Fitting a helical minibinder to a STAS domain

A methionine sits on a helix of the target, a STAS domain-containing protein from Oscillospiraceae, and offers its flexible, nonpolar side chain to a 65-residue minibinder. All structures and binding effects described here are computed, and none has been measured.

The target sequence is: MINVELDSKKKAVKVTASGMLKADEVNSYLNELQEIVKKIDPSQYALIIDAREQKAIAPDALPCLEKALKLYTEIPFAKRFSVVLESAVAMQQVKRVGKDEVDQFIMVTSVEEVYKNL

The starting binder is: SLDAAERLSKKDRKITLRAIVAINRINRTLPKGERRRAKRRVVKEALKRVKNKEGFLFMIRLFMN

Computed backbone of the complex, before any changes:
């Protein structure tokens, strides 16, 4: 499951992912993210990815994940944070499809740590 | 191996994730000529504390490139 939240007060777009990700979930979320981005100036916003509860990513969802990682780096967010993944499988999958994109994220161990650095 | 990484204890996982965060910071903030030595220092210190060294090294290798 993937949820996206816009927090205008903190100037953050927060993405929370949990469970096994399927292609239709990723595609639906990317559409929602793009609609949110149309309503803001992304250069004034931080992107926060919290996927600590994410399990394996379905093989047919991997191309969508690759597309998502490229989109995260193409949208000119002020900063990009990732709460470090806890699943070894999911971590390996993300590094495989988004090796270069992952380095554009500031890794943290909690969402609270992100807000301390905004 | 992936199996070893999946068997990381809660304590070893915390040490591993903190090392990954440190390696990420090195990759983002240090000049390229300084990164290898800094990353090796992070790994050396973390290895002193982890019991499941194979699982730790599997995870770390994902970020050493």
């Amino acid at each position: 499951m993937i949820n996206v939240e816009l927090d205008s007060k903190k100037k953050a777009v927060k993405v929370t992912a949990s469970g096994m990700l399927k292609a239709d979930e990723v595609n639906s979320y990317l559409n929602e993210l793009q609609e949110i981005v149309k309503k803001i100036d992304p250069s004034q916003y931080a992107l926060i990815i919290d996927a600590r509860e994410q399990k394996a990513i379905a093989p047919d969802a991997l191309p969508c994940l690759e597309k998502a990682l490229k989109l995260y780096t193409e949208i000119p967010f002020a900063k990009r944070f990732s709460v470090v993944l806890e699943s070894a499988v999911a971590m390996q999958q993300v590094k495989r499809v988004g090796k270069d994109e992952v380095d554009q994220f500031i890794m943290v161990t909690s969402v609270e740590e992100v807000y301390k650095n905004l | 191996s992936l199996d070893a990484a999946e068997r990381l204890s809660k304590k070893d996982r915390k040490i591993t994730l903190r090392a990954i965060v440190a390696i990420n910071r090195i990759n983002r903030t240090l000049p390229k000529g300084e990164r290898r030595r800094a990353k090796r220092r992070v790994v050396k210190e973390a290895l002193k504390r982890v019991k499941n060294k194979e699982g730790f090294l599997f995870m770390i290798r994902l970020f050493m490139n």

The methionine is Met91. The binder's fourth helix meets it and its neighbors through Met59, Leu62 and Phe63. The second helix runs from the target's loop at Val84 and Glu86 to the strand at Ile106, Met107 and Val108, where binder Asn24 hydrogen-bonds to the backbone of Phe105 and Met107. Throughout, residues numbered up to 65 are the binder's and higher ones are the target's. Each round modifies the incumbent, the best design so far, and is compared with it.

Round 1 combines Thr16Arg, Ala19Val and Leu62Ile, and predicted binding stays about the same. On the second helix, Arg16 only grazes Glu86, and position 19 has no steady target contact in either form. Ile62 keeps the leucine's contact with Gln92 but trades Met91 for Lys95, rearranging the packing without evident benefit. The starting design remains the incumbent.

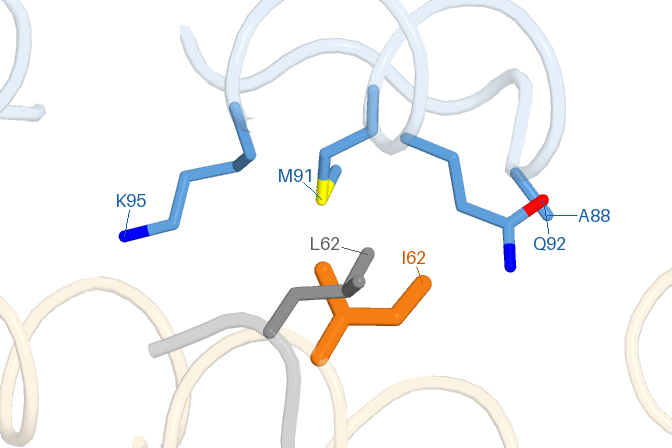
Leu62Ile near target Ala88, Met91, Gln92 and Lys95, with the old side chain in gray, the new one in orange and target residues in blue. The close-ups each come from a single predicted structure, whose polar contacts are dashed; only those that persist from model to model count as bonds in the text.

In round 2, Phe63Arg is predicted to impair binding. The phenylalanine lies against Met91, Lys95 and Met107, while the arginine reaches the methionines but loses the lysine. A positive charge is probably a poor substitute for a ring among nonpolar side chains and beside another positive charge. The change is dropped.

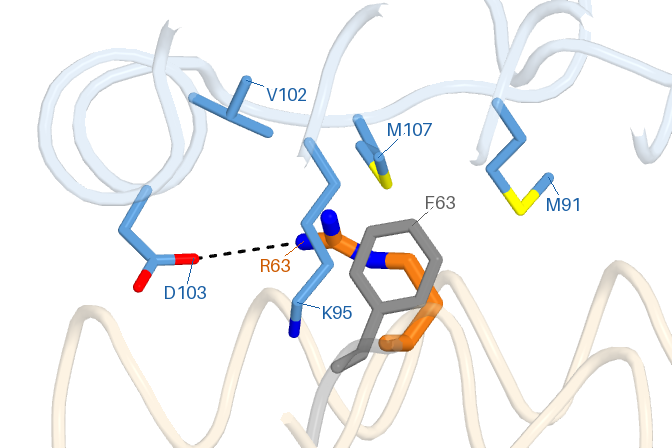
Phe63Arg with target Met91, Lys95, Val102, Asp103 and Met107.

Round 3 pairs Arg28Ala with Phe58Met and is predicted to impair binding severely. Arg28, on the second helix, rests against Ile106, which alanine no longer reaches. Position 58, on the fourth helix, gives up only a faint touch on Gln92. The uncovered strand is the more plausible cause, although the pair does not separate the two. Neither change is kept.

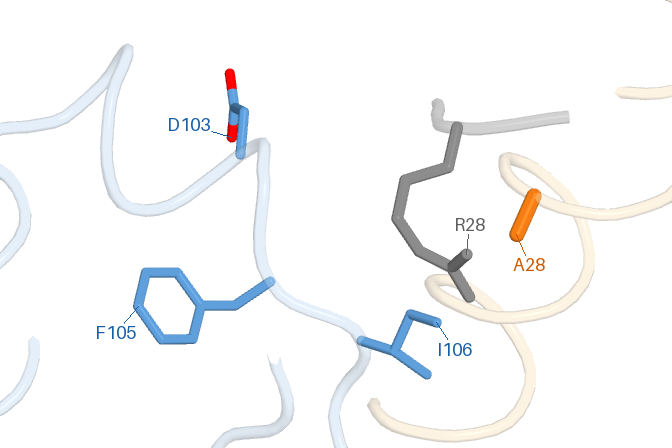
Arg28Ala with target Asp103, Phe105 and Ile106.

Ile20Phe and Asn27Trp, in round 4, impair predicted binding. Both enlarge side chains on the second helix: Phe20 adds Val84 to the isoleucine's contact with Met91, and Trp27 lies against Asp103, which asparagine only brushes. Meanwhile binder Leu2 leaves Ala88 and Val89, and Met59 leaves Met91. The added bulk may shift the binder at the expense of other packing, and the incumbent stands.

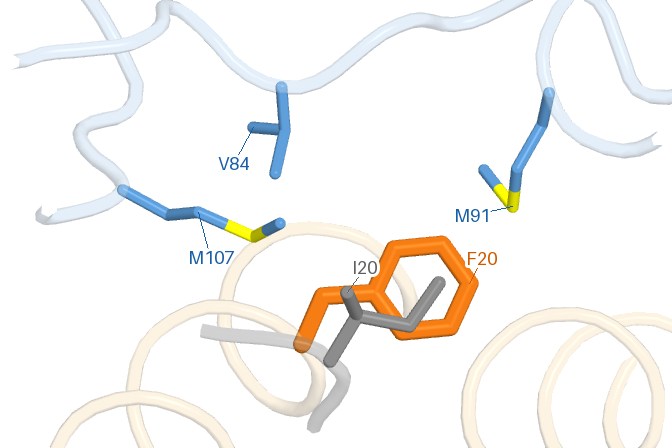
Ile20Phe with target Val84, Met91 and Met107.

Round 5 introduces Arg28Phe and Phe63Trp, with little effect on predicted binding. Phe28 retains Ile106 and extends to Gln104 and Phe105. Trp63 retains both methionines, adds Val84, and meets Lys95 through a backbone hydrogen bond in place of packing. Binder Ile20 and Met59, however, lose Met91. These rings appear to be tolerated together, but they are not adopted.

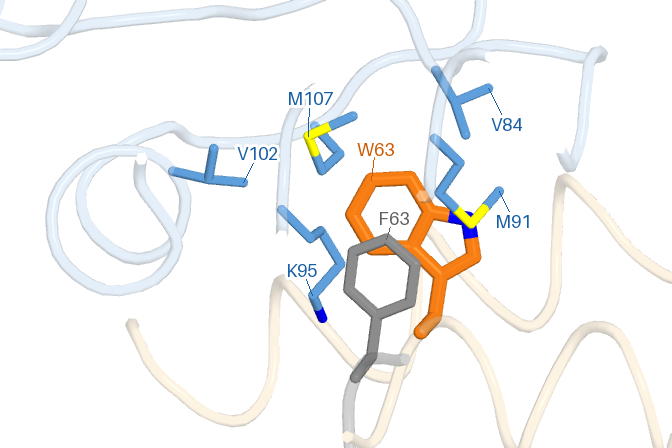
Phe63Trp with target Val84, Met91, Lys95, Val102 and Met107.

Leu62Val, alone in round 6, is predicted to improve binding. Valine contacts Met91 and Gln92 just as leucine does, and the differences lie elsewhere. Binder Arg13 and Leu17 settle against Glu86, and Ile20 against Val84, while Leu2 loses Ala88, Met59 loses Met91 and Phe63 stops packing against Lys95. The shorter side chain may let the second helix sit better on the target loop. This design becomes the incumbent.

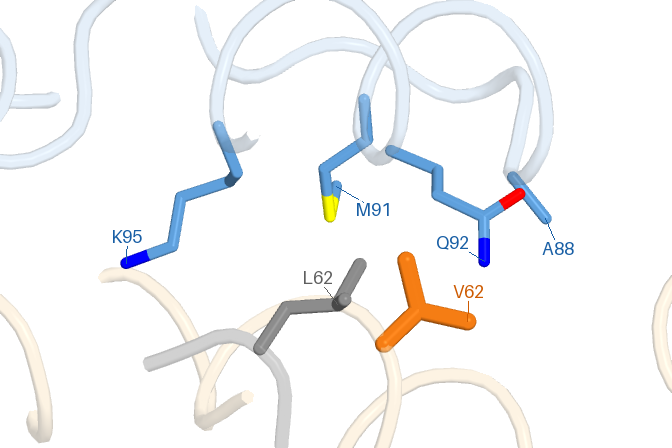
Leu62Val with target Ala88, Met91, Gln92 and Lys95.

Round 7 makes Ala4Leu and leaves predicted binding essentially unchanged. Alanine, on the first helix, has no steady target contact, whereas leucine lies against Glu86 and forms a backbone-to-backbone hydrogen bond with it. Losses may offset this gain, since Arg13 stops packing against Glu86, Ile20 against Met91 and Val21 against Val84. Ala4 stays.

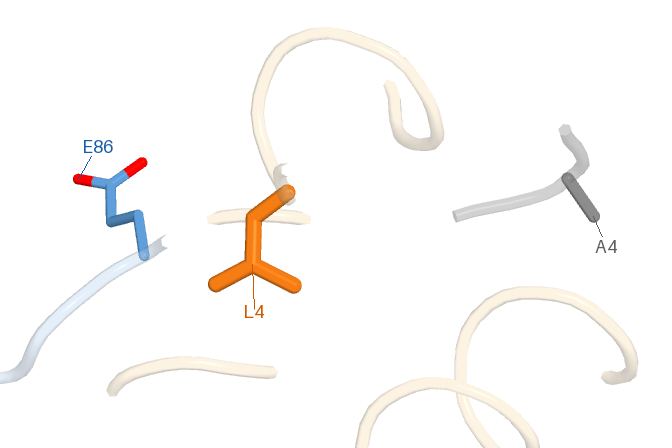
Ala4Leu beside target Glu86, with the old binder laid onto the new pose.

Together, Leu2Phe and Phe63Pro are predicted to impair binding in round 8. Position 2, in the binder's opening loop, contacts Val89 either way. Pro63 keeps Met91 but loses Met107 and the backbone hydrogen bond to Lys95. Proline's short reach and tendency to distort helices make it the likelier cause, though it is not tested alone. Both changes are discarded.

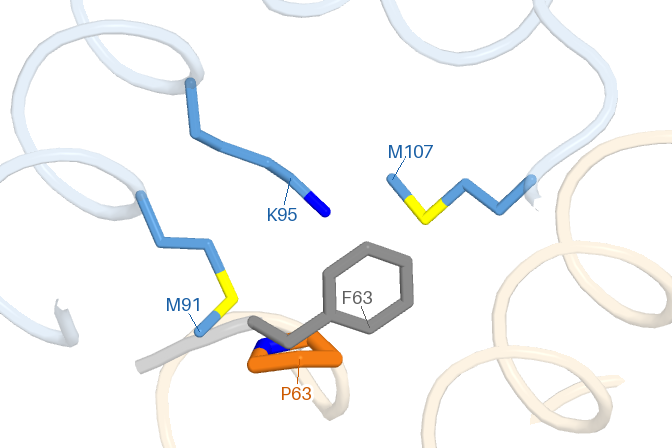
Phe63Pro with target Met91, Lys95 and Met107.

Round 9 brings Val21Phe, Asn24Tyr and Arg28Trp, and is predicted to impair binding greatly. No reliable bound arrangement emerges, so the new contacts are unknown. In the incumbent, Val21 nestles against Val84, Met107 and Val108, Asn24 bonds to the target backbone, and Arg28 covers Asp103 and Ile106. Three rings along this helix face may be too bulky, and tyrosine lacks the asparagine's amide. None is retained.

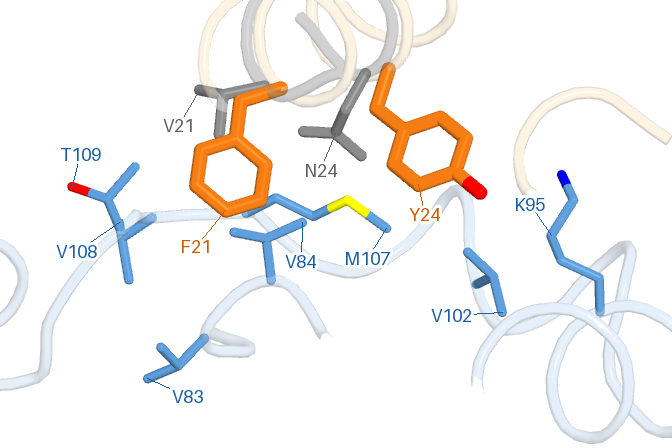
Val21Phe and Asn24Tyr laid onto the earlier design's pose, near target Val84, Val102, Met107 and Val108.

In round 10, Val21Met by itself is predicted to impair binding sharply. Methionine keeps the valine's partners and also reaches Thr109. Yet Asn24 loses its hydrogen bond to the Met107 backbone, Leu17 loses Glu86, and Ile20 loses Val84. The longer side chain seems to prop the second helix away from its seat, which new contacts from Asn27, Met59 and Val62 do not repay. Val21 stays.

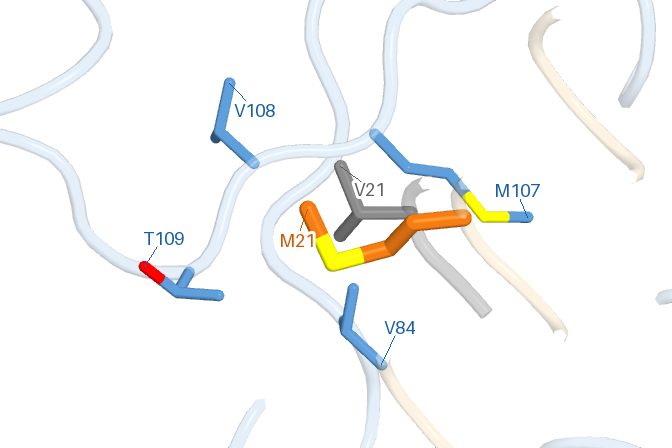
Val21Met with target Val84, Met107, Val108 and Thr109.

Round 11 combines Ile23Leu, Lys39Arg and Met64Leu, which are predicted to improve binding. These positions, on the second, third and fourth helices respectively, have no steady target contact beforehand, and afterward only Leu64 grazes Lys95. The contacts do not explain the gain, and no single change can be credited. All three enter the incumbent.

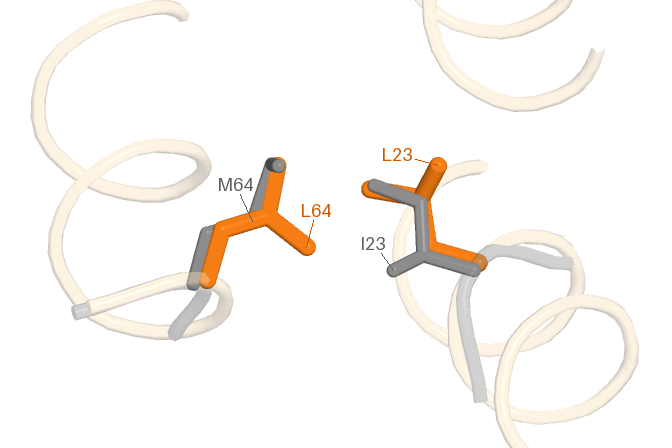
Met64Leu and Ile23Leu, with no target residue close enough to be drawn.

With Ile20Leu, Val21Ala and Asn65Gly, round 12 is predicted to impair binding. Leu20 adds Met91 to its contact with Val84, but Ala21 loses Val108 and only skims Val84 and Met107. At the binder's tail, Gly65 lacks the asparagine's backbone hydrogen bond to Lys99 and merely brushes Lys95. Alanine may underfill a space that methionine overfills, although the other changes could contribute. The incumbent holds.

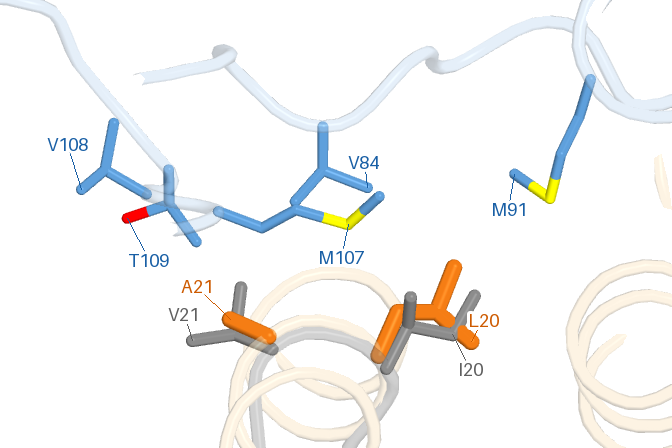
Val21Ala and Ile20Leu with target Val84, Met91, Met107, Val108 and Thr109.

Leu17Phe and Asn24Val, in round 13, impair predicted binding severely. The model finds no dependable placement for this binder. Leu17 ordinarily lies against Val84 and Glu86, where a ring may not fit, and a valine side chain cannot make Asn24's hydrogen bonds. Both variants that replace Asn24 lose a reliable pose, which suggests that its amide matters, but neither isolates it. The pair is dropped.

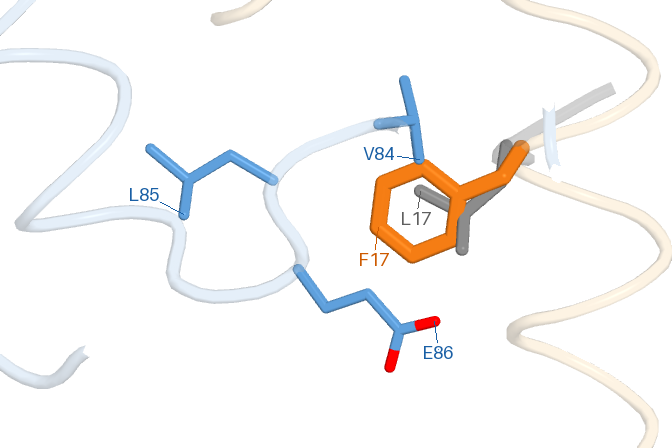
Leu17Phe with target Val84, Leu85 and Glu86.

Round 14 pairs Lys10Glu with Phe58Leu and is predicted to improve binding. Position 10, on the second helix, has no steady target contact before or after, and Leu58 gives up the ring's contact with Ala88. Binder Leu2 now packs against Ala88, and Glu6 gains hydrogen bonds to Ser87 and the Ala88 backbone. Removing the ring may make room for the binder's opening segment. However, those Glu6 bonds also appear with Phe58Met in round 3, so they do not guarantee a gain, and the charge reversal may contribute. Both changes join the incumbent.

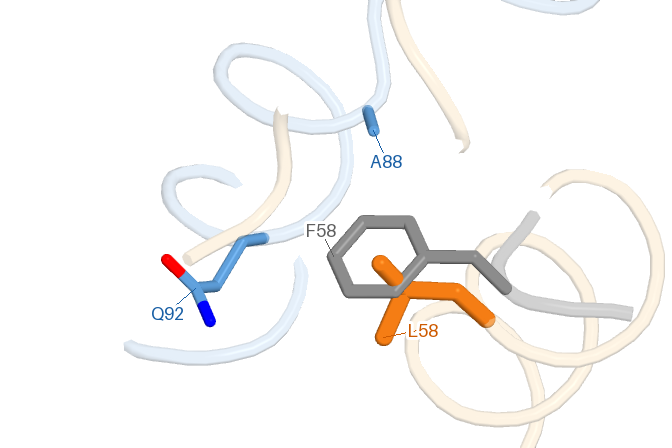
Phe58Leu with target Ala88 and Gln92.

A large impairment of binding is predicted for Asn27Asp with Phe63Leu in round 15. Asp27 loses the asparagine's light touch on Asp103, perhaps through repulsion between like charges. Leu63 keeps Met107 and the backbone bond to Lys95, but both it and Met59 lose Met91. Either the new charge or the reduced cover on Met91 could be responsible, and neither change is kept.

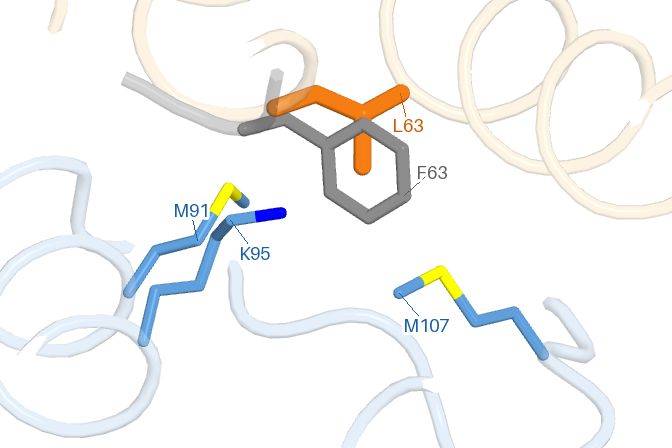
Phe63Leu with target Met91, Lys95 and Met107.

In round 16, Glu6Leu is predicted to impair binding. The glutamate, on the first helix, packs against Ser87 and Ala88 and hydrogen-bonds to Ser87 and the backbone of Ala88 and Val89. A carboxylate suits the exposed backbone NH groups at the start of a helix, whereas leucine only grazes Ala88. Binder Asp3 takes over some of the bonds, apparently without making up the loss, so Glu6 stays.

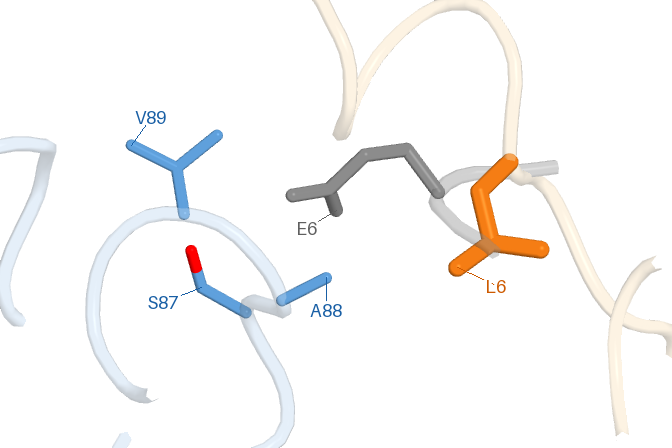
Glu6Leu with target Ser87, Ala88 and Val89.

The best design overall is the incumbent from round 14, carrying Lys10Glu, Ile23Leu, Lys39Arg, Phe58Leu, Leu62Val and Met64Leu. It is predicted to improve binding greatly over the start, and its interface is modelled with confidence.

Its sequence is: SLDAAERLSEKDRKITLRAIVALNRINRTLPKGERRRARRRVVKEALKRVKNKEGFLLMIRVFLN

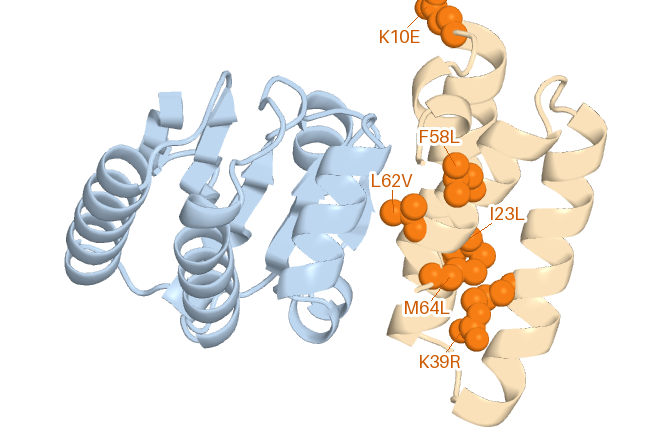
The whole final complex, with the target in pale blue, the binder in pale orange and side chains that differ from the start as orange spheres.

Against this target, the predictions favor closely fitted nonpolar side chains flanked by hydrogen bonds to the backbone. The target helix around Met91 suits a compact valine at binder position 62, alongside Met59, and an aromatic ring at 63 that spans Met91 and Met107. The patch formed by Val84, Met107 and Val108 favors valine at 21, supported by Leu17 and Ile20. The polar anchors are Glu6 at the start of the target helix and, on less direct evidence, Asn24 at the strand edge, while Arg13 forms a salt bridge with Glu86. Position 28 appears to need enough reach to cover Ile106, and leucine at 58 accompanies a predicted gain.

The predictions argue most directly against a longer side chain at 21, arginine at 63 and leucine in place of Glu6. Combined changes also caution against replacing Asn24, shrinking 21, 28 or 63, placing an acid at 27 opposite Asp103, and crowding the second helix with rings. Extra contacts at one position are of little use if they displace the packing and hydrogen bonds around it.